Substitutions in an antibody Fv against ribonuclease P protein

The target is the protein component of bacterial ribonuclease P: MIWRVRDRRTFQELRRRGRRVRSGTVSVTMLAPSPQTGDEPPRVAFAVSRKVGTAVVRNRLRRQVRAYLGEVRAADSARFPSGAWLFAIQPSAAEVDREALLRDVESCLERLVGSPR

The starting Fv, with its heavy (H:) and light (L:) chains each numbered sequentially: VH: QVQLVQSGAEVKKPGSSVKVSCKASGGISSYSYFHWVRQAPGQGLEYLGYILLIFDVENYNEKFKGRVTITADKSTSTAYMELSSLRSEDTAVYYCARQVTDKDRSTFQYWGQGTMVTVSS VL: DVVMTQSPLSLPVTLGQPASISCRSSQSLVYSNGNTYLYWFQQRPGQSPRRLIYKASNRDSGVPDRFSGSGSGTDFTLKISRVEAEDVGVYYCMQAVQDSHTFGQGTKLEIK

Predicted structure:
Amino acid sequence: MIWRVRDRRTFQELRRRGRRVRSGTVSVTMLAPSPQTGDEPPRVAFAVSRKVGTAVVRNRLRRQVRAYLGEVRAADSARFPSGAWLFAIQPSAAEVDREALLRDVESCLERLVGSPR
Amino acid sequence: QVQLVQSGAEVKKPGSSVKVSCKASGGISSYSYFHWVRQAPGQGLEYLGYILLIFDVENYNEKFKGRVTITADKSTSTAYMELSSLRSEDTAVYYCARQVTDKDRSTFQYWGQGTMVTVSS
Amino acid sequence: DVVMTQSPLSLPVTLGQPASISCRSSQSLVYSNGNTYLYWFQQRPGQSPRRLIYKASNRDSGVPDRFSGSGSGTDFTLKISRVEAEDVGVYYCMQAVQDSHTFGQGTKLEIK
């Protein structure tokens, strides 16, 4: 289960103090959950560059990444934990296939959630 | 089912540091918060801070910023609280308490047995 | 800083009689998600604290029905409908609306 980022304050906090990584066609910014919201599903927002394509193409990319995140969460919630997450899909995503895009998303998640322990 | 087992009592001199451990037995989720609370003899409860294991993110009570360090070892399911520049006022029982992020009812549900730290000259 | 104020600080009660403990906060304990982050703990002599009530009114598993929590905003009450000998101890309220949690001073419940 994945929720949406809906409030202005969370967007402001993502910008102000979010931890950010980039891998290829995707940049991901994350806020770790506070104790108050640690039991909630992850909240997701998207920023898709207009240079990627039409609104139809941009919506398709959002749906593809959201579906992938849902699969990751359902398989192992530790791979995509609670928090606020902004997925910025870069213009270069127009030049790659779905598999390459999702590999970039996976790489960002691995870097933000942490290394081997 | 979940048990939090803390390290043993310590006697320390003023100016030194103490590091208290809190091990979760029976397995833990990477989503665990470990909270630290202390209680001076005959006094109430005072919150120190927390660590969230999965992101290695901590937060401290402002009163103790600069003197308290909370860390964790995910591979051993153990959290640590280190208090530096000890004073006699730091004499207290130190408790850990656990919160699991995927359970609504988990905040402070499980407490460690407490670790007595005595600071005396 | 959210200041938590309990009253009374000492509460002598006759066995079988009701007891009521007040907790007031300097700020609202309602978080942006609509939840109220107020908790009640019992500490029996020589023991670790034990959670009784979470999120203002929800009784923990294994906590007897005689305990109930109520209140909203900044004013909260823990009630014990009929005090038993095992209820002796100190009771604390705690706010978790901010990451830096704070406790009330404690209320020592004693049997007359």

All structures and outcomes described here are predicted by a model, and none comes from an experiment.

1. The first trial puts isoleucine in place of H:Leu53 in CDR-H2, and computed binding stays about level. Neither side chain keeps a steady contact with the target, which may explain why they are interchangeable. Elsewhere, H:Tyr31 loses a hydrogen bond to target Ser77 at no evident cost. The starting design remains the incumbent, the best design so far and the basis of the next trial.

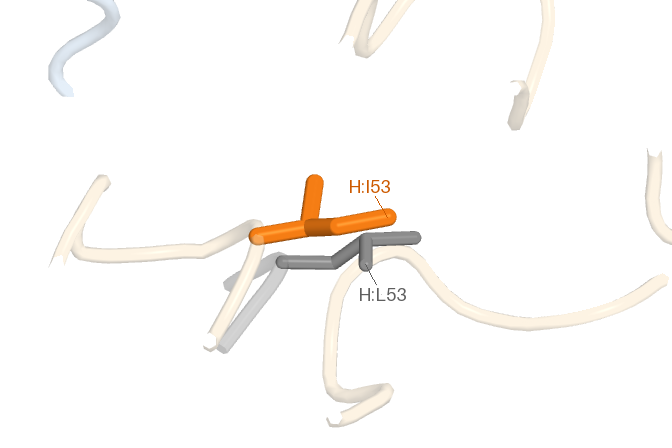
Isoleucine (orange) in place of H:Leu53 (gray), with no target residue (blue in other close-ups) near enough to be drawn. Throughout, dashed lines are the polar contacts of just the one model drawn; only those that persist from model to model count as bonds in the text.

2. With threonine in place of H:Tyr50 in CDR-H2, the modelled interaction gets much weaker. The tyrosine rests against target Pro35, and aromatic rings are generally good partners for proline. Threonine is probably too short to supply that surface, although the variant cannot be placed reliably enough to show its contacts. The tyrosine stays.

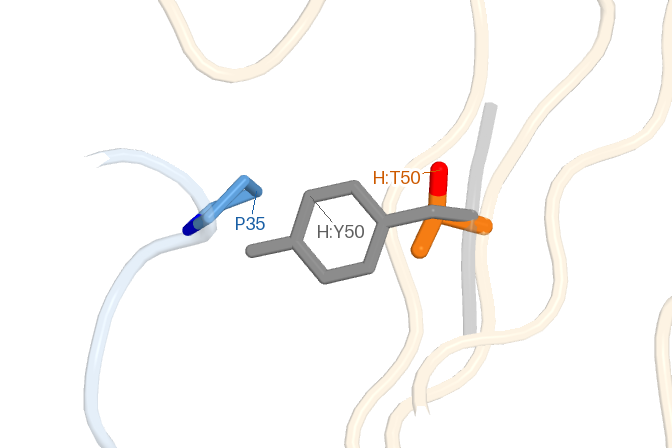
Threonine in place of H:Tyr50, beside target Pro35.

3. This trial combines arginine in place of H:Leu52 in CDR-H2 with arginine in place of L:Ala96 in CDR-L3. Computed binding goes down sharply. In the incumbent, the leucine lies against target Pro33 and the alanine backbone hydrogen-bonds to target Gln36. Long, charged side chains may crowd these sites, but the variant's placement is uncertain and neither substitution can be blamed alone. Both are dropped.

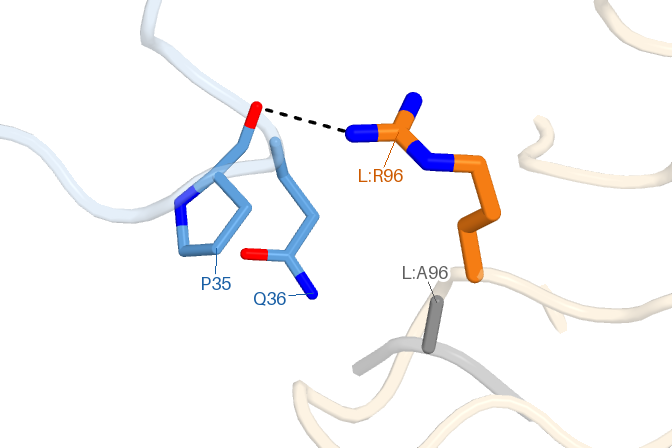
Arginine in place of L:Ala96, with target Pro35 and Gln36.

4. With isoleucine in place of H:Tyr33 in CDR-H1, methionine in place of H:Tyr50 and histidine in place of L:Ala96, the modelled interface deteriorates. Both tyrosines contact target Pro35 in the incumbent, and the alanine bonds to neighboring Gln36. Removing aromatic rings around the proline is a plausible cause, though there is no dependable structure from which to read the new contacts. The incumbent stands.

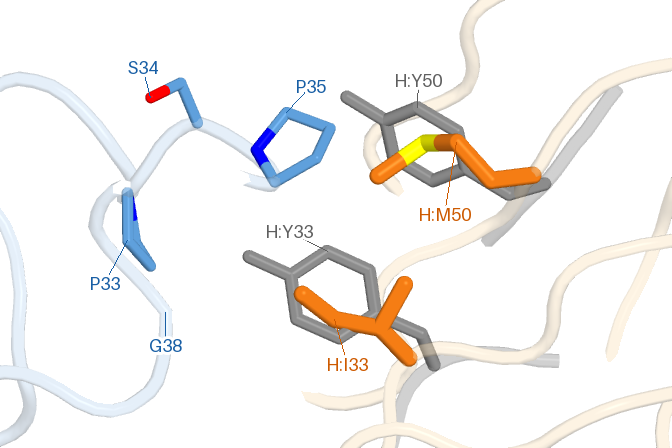
Isoleucine in place of H:Tyr33 and methionine in place of H:Tyr50, with target Pro33, Ser34, Pro35 and Gly38.

5. Phenylalanine goes in place of H:Tyr33, and computed binding goes up. The tyrosine hydrogen-bonds to the backbone of target Pro33 and Ser34 while touching Ser34 and Pro35. Phenylalanine gives up those bonds and lies along Pro33, Ser34 and Pro35, while H:Tyr31 loses its contacts with target Ser77. This proline-rich loop seems to favor a plain ring, perhaps because the hydroxyl's bonds do not repay the cost of shedding water. The variant becomes the incumbent.

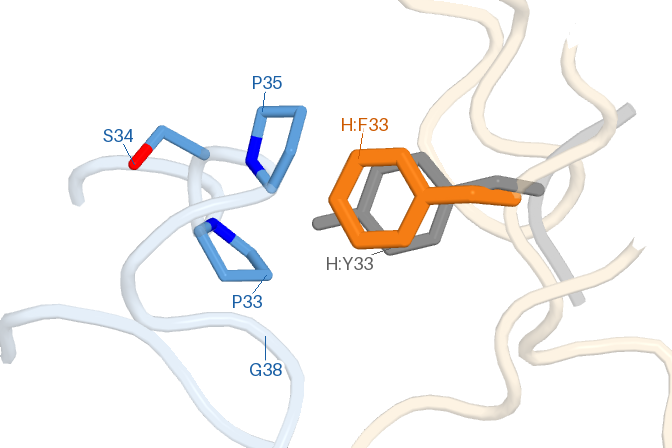
Phenylalanine in place of H:Tyr33, with target Pro33, Ser34, Pro35 and Gly38.

6. Leucine in place of H:Phe33 makes the modelled interaction much weaker. Where the ring spans target Pro33 through Pro35, leucine reaches only Pro35. New contacts elsewhere, including a backbone hydrogen bond from H:Thr101 to target Ser82, do not compensate. Hydrophobicity alone therefore seems insufficient, and a broad, flat face probably matters. Phenylalanine is retained.

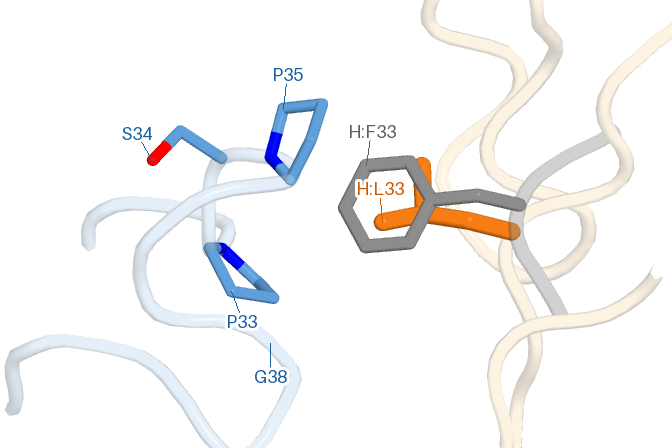
Leucine in place of H:Phe33, with target Pro33, Ser34, Pro35 and Gly38.

7. In CDR-H3, histidine in place of H:Gln99 leaves computed binding essentially unchanged. Glutamine sits against target Pro35 and hydrogen-bonds to its backbone, whereas histidine only grazes it. The contacts do not explain why this loss is tolerated. The incumbent keeps its glutamine.

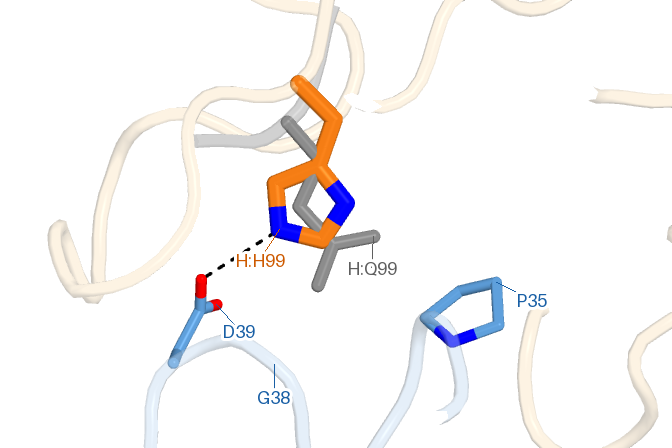
Histidine in place of H:Gln99, with target Pro35, Gly38 and Asp39.

8. Arginine in place of H:Ser30 in CDR-H1 comes together with lysine in place of H:Asp104 in CDR-H3, and the modelled interface improves. The serine has no steady partner, while arginine reaches the backbone of target Val113 with a hydrogen bond. The aspartate sits near the like charge of target Asp39, which lysine touches lightly. Relief of that repulsion, the new bond or both may outweigh the loss of a hydrogen bond from H:Tyr31 to the backbone of target Ala78. Both substitutions are carried forward.

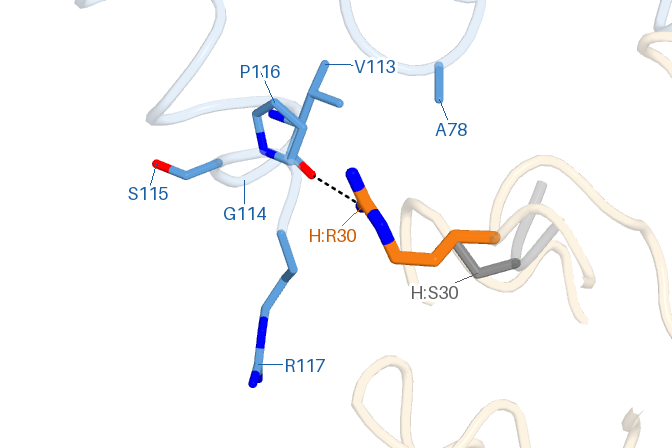
Arginine in place of H:Ser30, with target Ala78 and Val113 through Arg117.

9. With phenylalanine in place of H:Ile54 in CDR-H2, the modelled interaction is about as strong as before. The ring keeps isoleucine's contact with target Val113 and extends to Gly114. Around it, H:Arg30 moves its hydrogen bond from the backbone of target Val113 to that of Ala78, H:Tyr31 and H:Asp102 gain bonds to the target backbone, and H:Phe55 loses touch with target Trp85. These gains and losses may cancel. Isoleucine stays.

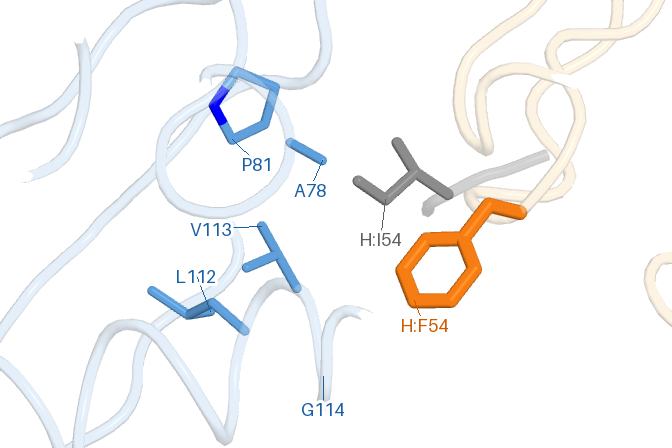
Phenylalanine in place of H:Ile54, with target Ala78, Pro81, Leu112, Val113 and Gly114.

10. This trial places leucine in place of H:Arg30 and, in CDR-L3, glutamine in place of L:Val97. Computed binding holds steady. Leucine loses the hydrogen bond to target Val113 and finds no lasting partner. Glutamine keeps valine's bond to target Gln36, which is made through the binder's backbone. The arginine's bond thus looks dispensable, unless the light-chain substitution masks its loss. Neither is adopted.

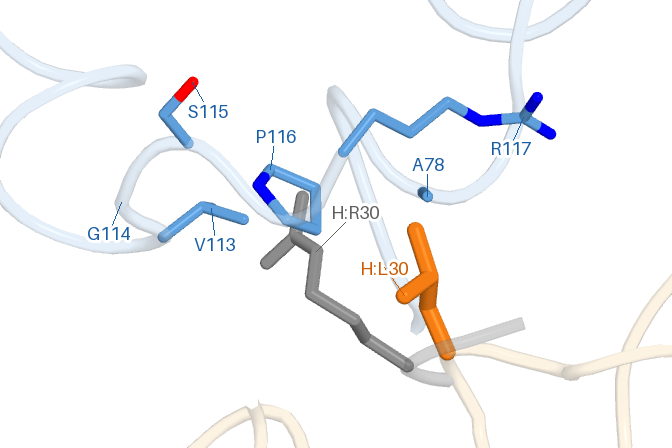
Leucine in place of H:Arg30, with target Ala78 and Val113 through Arg117.

11. When aspartate goes in place of H:Phe55 in CDR-H2, the modelled interface deteriorates severely. The ring nestles among target Met30, Ala32, Pro33, Pro81, Trp85 and Val113, and aspartate keeps only Ala32. The binder also shifts, and H:Leu52 loses target Pro33. A small, charged group probably leaves this hydrophobic patch poorly covered and is costly to bury there. The incumbent is unchanged.

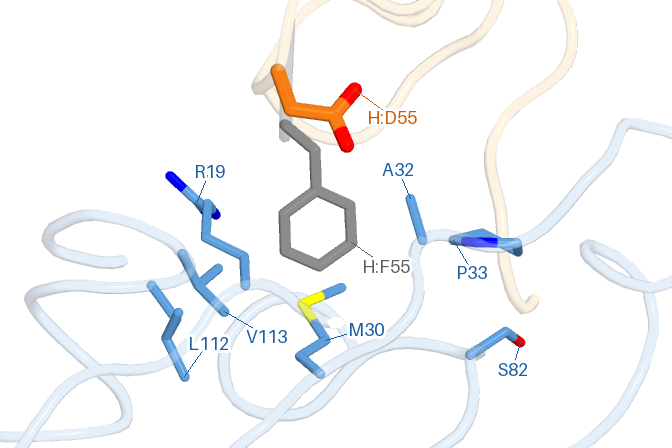
Aspartate in place of H:Phe55, with target residues including Met30, Ala32, Pro33 and Val113.

12. Asparagine in place of H:Tyr31 in CDR-H1 makes the modelled interaction stronger. In the incumbent, the tyrosine hydrogen-bonds to the backbone of target Gly38 and leans on Pro81. Asparagine merely brushes target Ser77, Ala78 and Pro81, so the contacts do not account for the gain. The tyrosine's changing partners in earlier trials may mean that it is never well seated. Asparagine joins the incumbent.

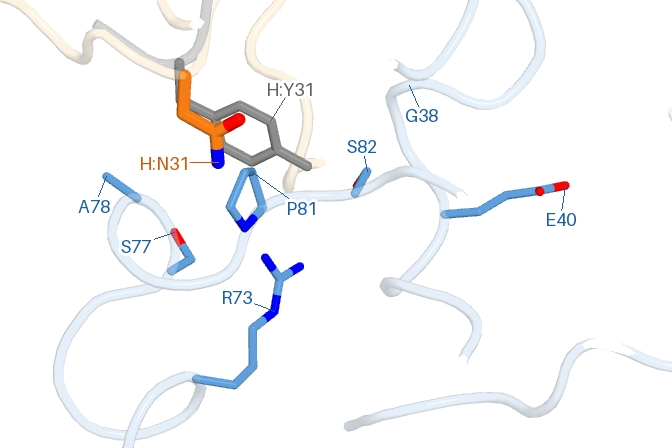
Asparagine in place of H:Tyr31, with target residues including Gly38, Ser77, Ala78 and Pro81.

13. The substitutions here are methionine in place of H:Tyr50, tyrosine in place of H:Phe55 and tyrosine in place of H:Lys103 in CDR-H3. Computed binding goes down steeply. Methionine still meets target Pro35, and H:Tyr103 forms a main-chain hydrogen bond with target Asp39, which lysine only skims. H:Tyr55 bonds to the backbone of target Ser82 but loses Trp85 and Val113, and L:Gln98 loses its bond to target Gln36. Poorer coverage of the hydrophobic patch and the missing ring at H:50 are both plausible causes, which this trial cannot separate. None of the substitutions is kept.

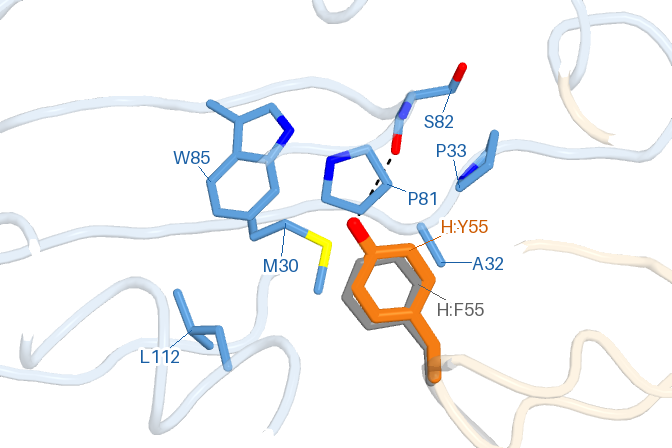
Tyrosine in place of H:Phe55, with target residues including Met30, Pro33, Pro81, Ser82 and Trp85.

14. With threonine in place of H:Val57 in CDR-H2, proline in place of H:Lys104 and threonine in place of L:Gln98 in CDR-L3, computed binding goes up. Glancing contacts become closer ones, as H:Thr57 settles against target Ala32 and H:Pro104 against target Asp39. L:Thr98 preserves the backbone hydrogen bond to target Gln36. Within CDR-H3, H:Gln99 gains contact with target Pro35 and a hydrogen bond to Asp39, and H:Asp102 gains a main-chain bond with target Gly38 as H:Thr101 loses touch with it. Proline may steady this loop, but no substitution is isolated. All three enter the incumbent.

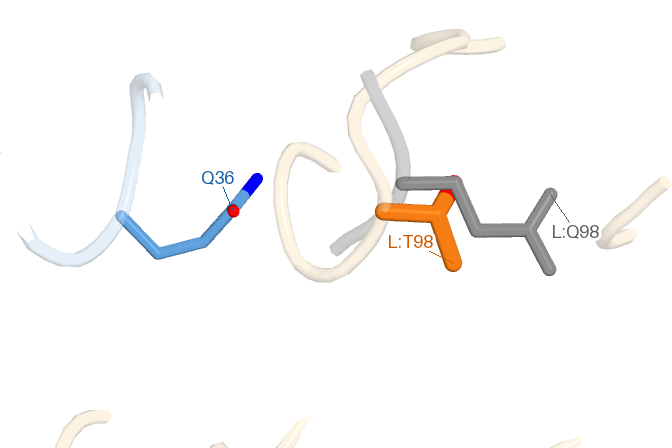
Threonine in place of L:Gln98, beside target Gln36.

15. Tyrosine in place of H:Phe33 is paired with isoleucine in place of H:Asp102, and the modelled interaction gets far weaker. Tyrosine restores the hydrogen bonds to the backbone of target Pro33 and Ser34 but loses the ring's close fit with Pro33 and Gly38. The aspartate forms a salt bridge with target Arg73, lies against Glu40 and Pro41, and shares a main-chain bond with Gly38; isoleucine keeps none of this and just skims Ser77. Trial 5 suggests that tyrosine bears some of the cost, and the lost charge pair probably adds to it. Both substitutions are discarded.

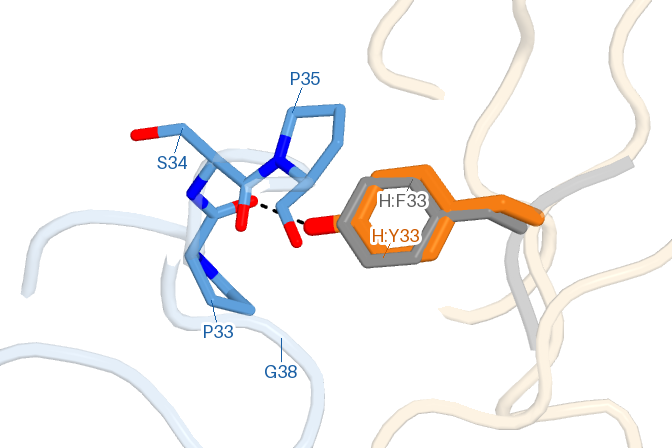
Tyrosine in place of H:Phe33, with target Pro33, Ser34, Pro35 and Gly38.

16. Alanine in place of H:Ser29 in CDR-H1 has no appreciable effect on computed binding. Neither residue engages the target consistently, so removing the hydroxyl presumably takes nothing from the interface. Serine remains.

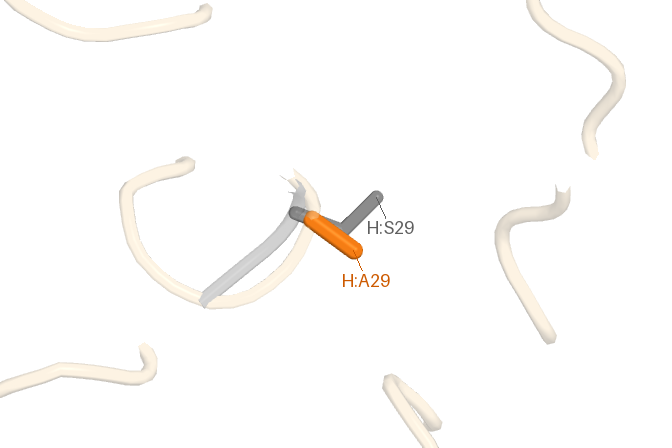
Alanine in place of H:Ser29, with no target residue near enough to be drawn.

17. With leucine in place of L:Tyr39 in CDR-L1 and proline in place of L:Ala96, the modelled interface deteriorates. Position L:39 has no steady target contact with either side chain, and proline retains the backbone hydrogen bond to target Gln36. The losses lie elsewhere: H:Gln99 and H:Pro104 lose their contacts with target Asp39, and L:Tyr37 no longer rests on Gln36, although L:Val97 gains a bond to it. Either substitution may disturb how the neighboring loops are supported. The incumbent stands.

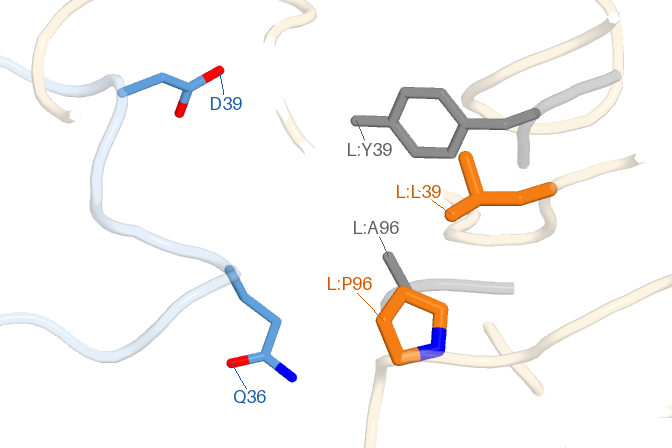
Proline in place of L:Ala96 and leucine in place of L:Tyr39, with target Gln36 and Asp39.

The best design overall is the incumbent from trial 14, whose modelled interaction is far stronger than that of the starting Fv. It differs from the start at H:Arg30, H:Asn31, H:Phe33, H:Thr57, H:Pro104 and L:Thr98.

Its sequence is: VH: QVQLVQSGAEVKKPGSSVKVSCKASGGISRNSFFHWVRQAPGQGLEYLGYILLIFDTENYNEKFKGRVTITADKSTSTAYMELSSLRSEDTAVYYCARQVTDKPRSTFQYWGQGTMVTVSS VL: DVVMTQSPLSLPVTLGQPASISCRSSQSLVYSNGNTYLYWFQQRPGQSPRRLIYKASNRDSGVPDRFSGSGSGTDFTLKISRVEAEDVGVYYCMQAVTDSHTFGQGTKLEIK

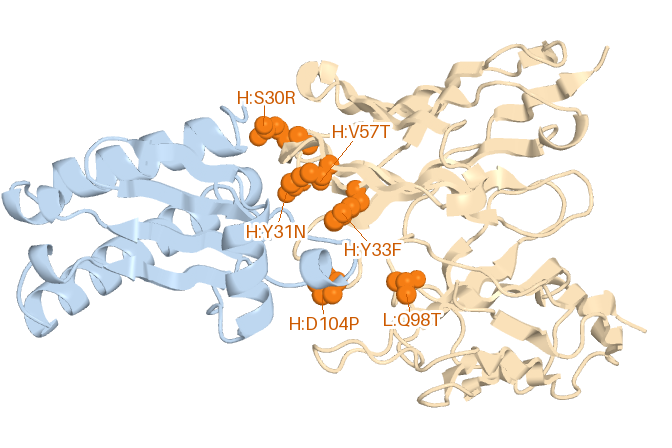
The whole final complex, with the target in pale blue, the binder in pale orange and the side chains that differ from the start as orange spheres.

Against this target, the predictions chiefly favor aromatic rings on nonpolar surfaces. Phenylalanine at H:55 covers the patch around target Met30, Pro81, Trp85 and Val113, flanked by hydrophobic residues at H:52 and H:54. Phenylalanine at H:33 and tyrosine at H:50 hold the loop from target Pro33 to Pro35. At H:33, the plain ring does better than either tyrosine or leucine.

Along the polar stretch that follows, the predictions favor charges suited to their immediate neighbors. In the best design, H:Asp102 pairs with target Arg73 and L:Lys55 with target Asp39, while an uncharged proline occupies H:104 beside that same aspartate. Target Gln36 is held by L:Tyr31, L:Tyr37, L:Asp99 and the CDR-L3 backbone. At H:31, the small, polar asparagine is preferred to tyrosine despite its lighter contact. H:Arg30, H:Thr57, H:Pro104 and L:Thr98 are supported only as parts of combinations.

The predictions argue against giving up the rings at H:33, H:50 and H:55, or bringing a negative charge into the hydrophobic patch. Less directly, the combined trials caution against an acid at H:104, loss of the acid at H:102, tyrosine at H:55, arginine at H:52 and anything larger than alanine at L:96.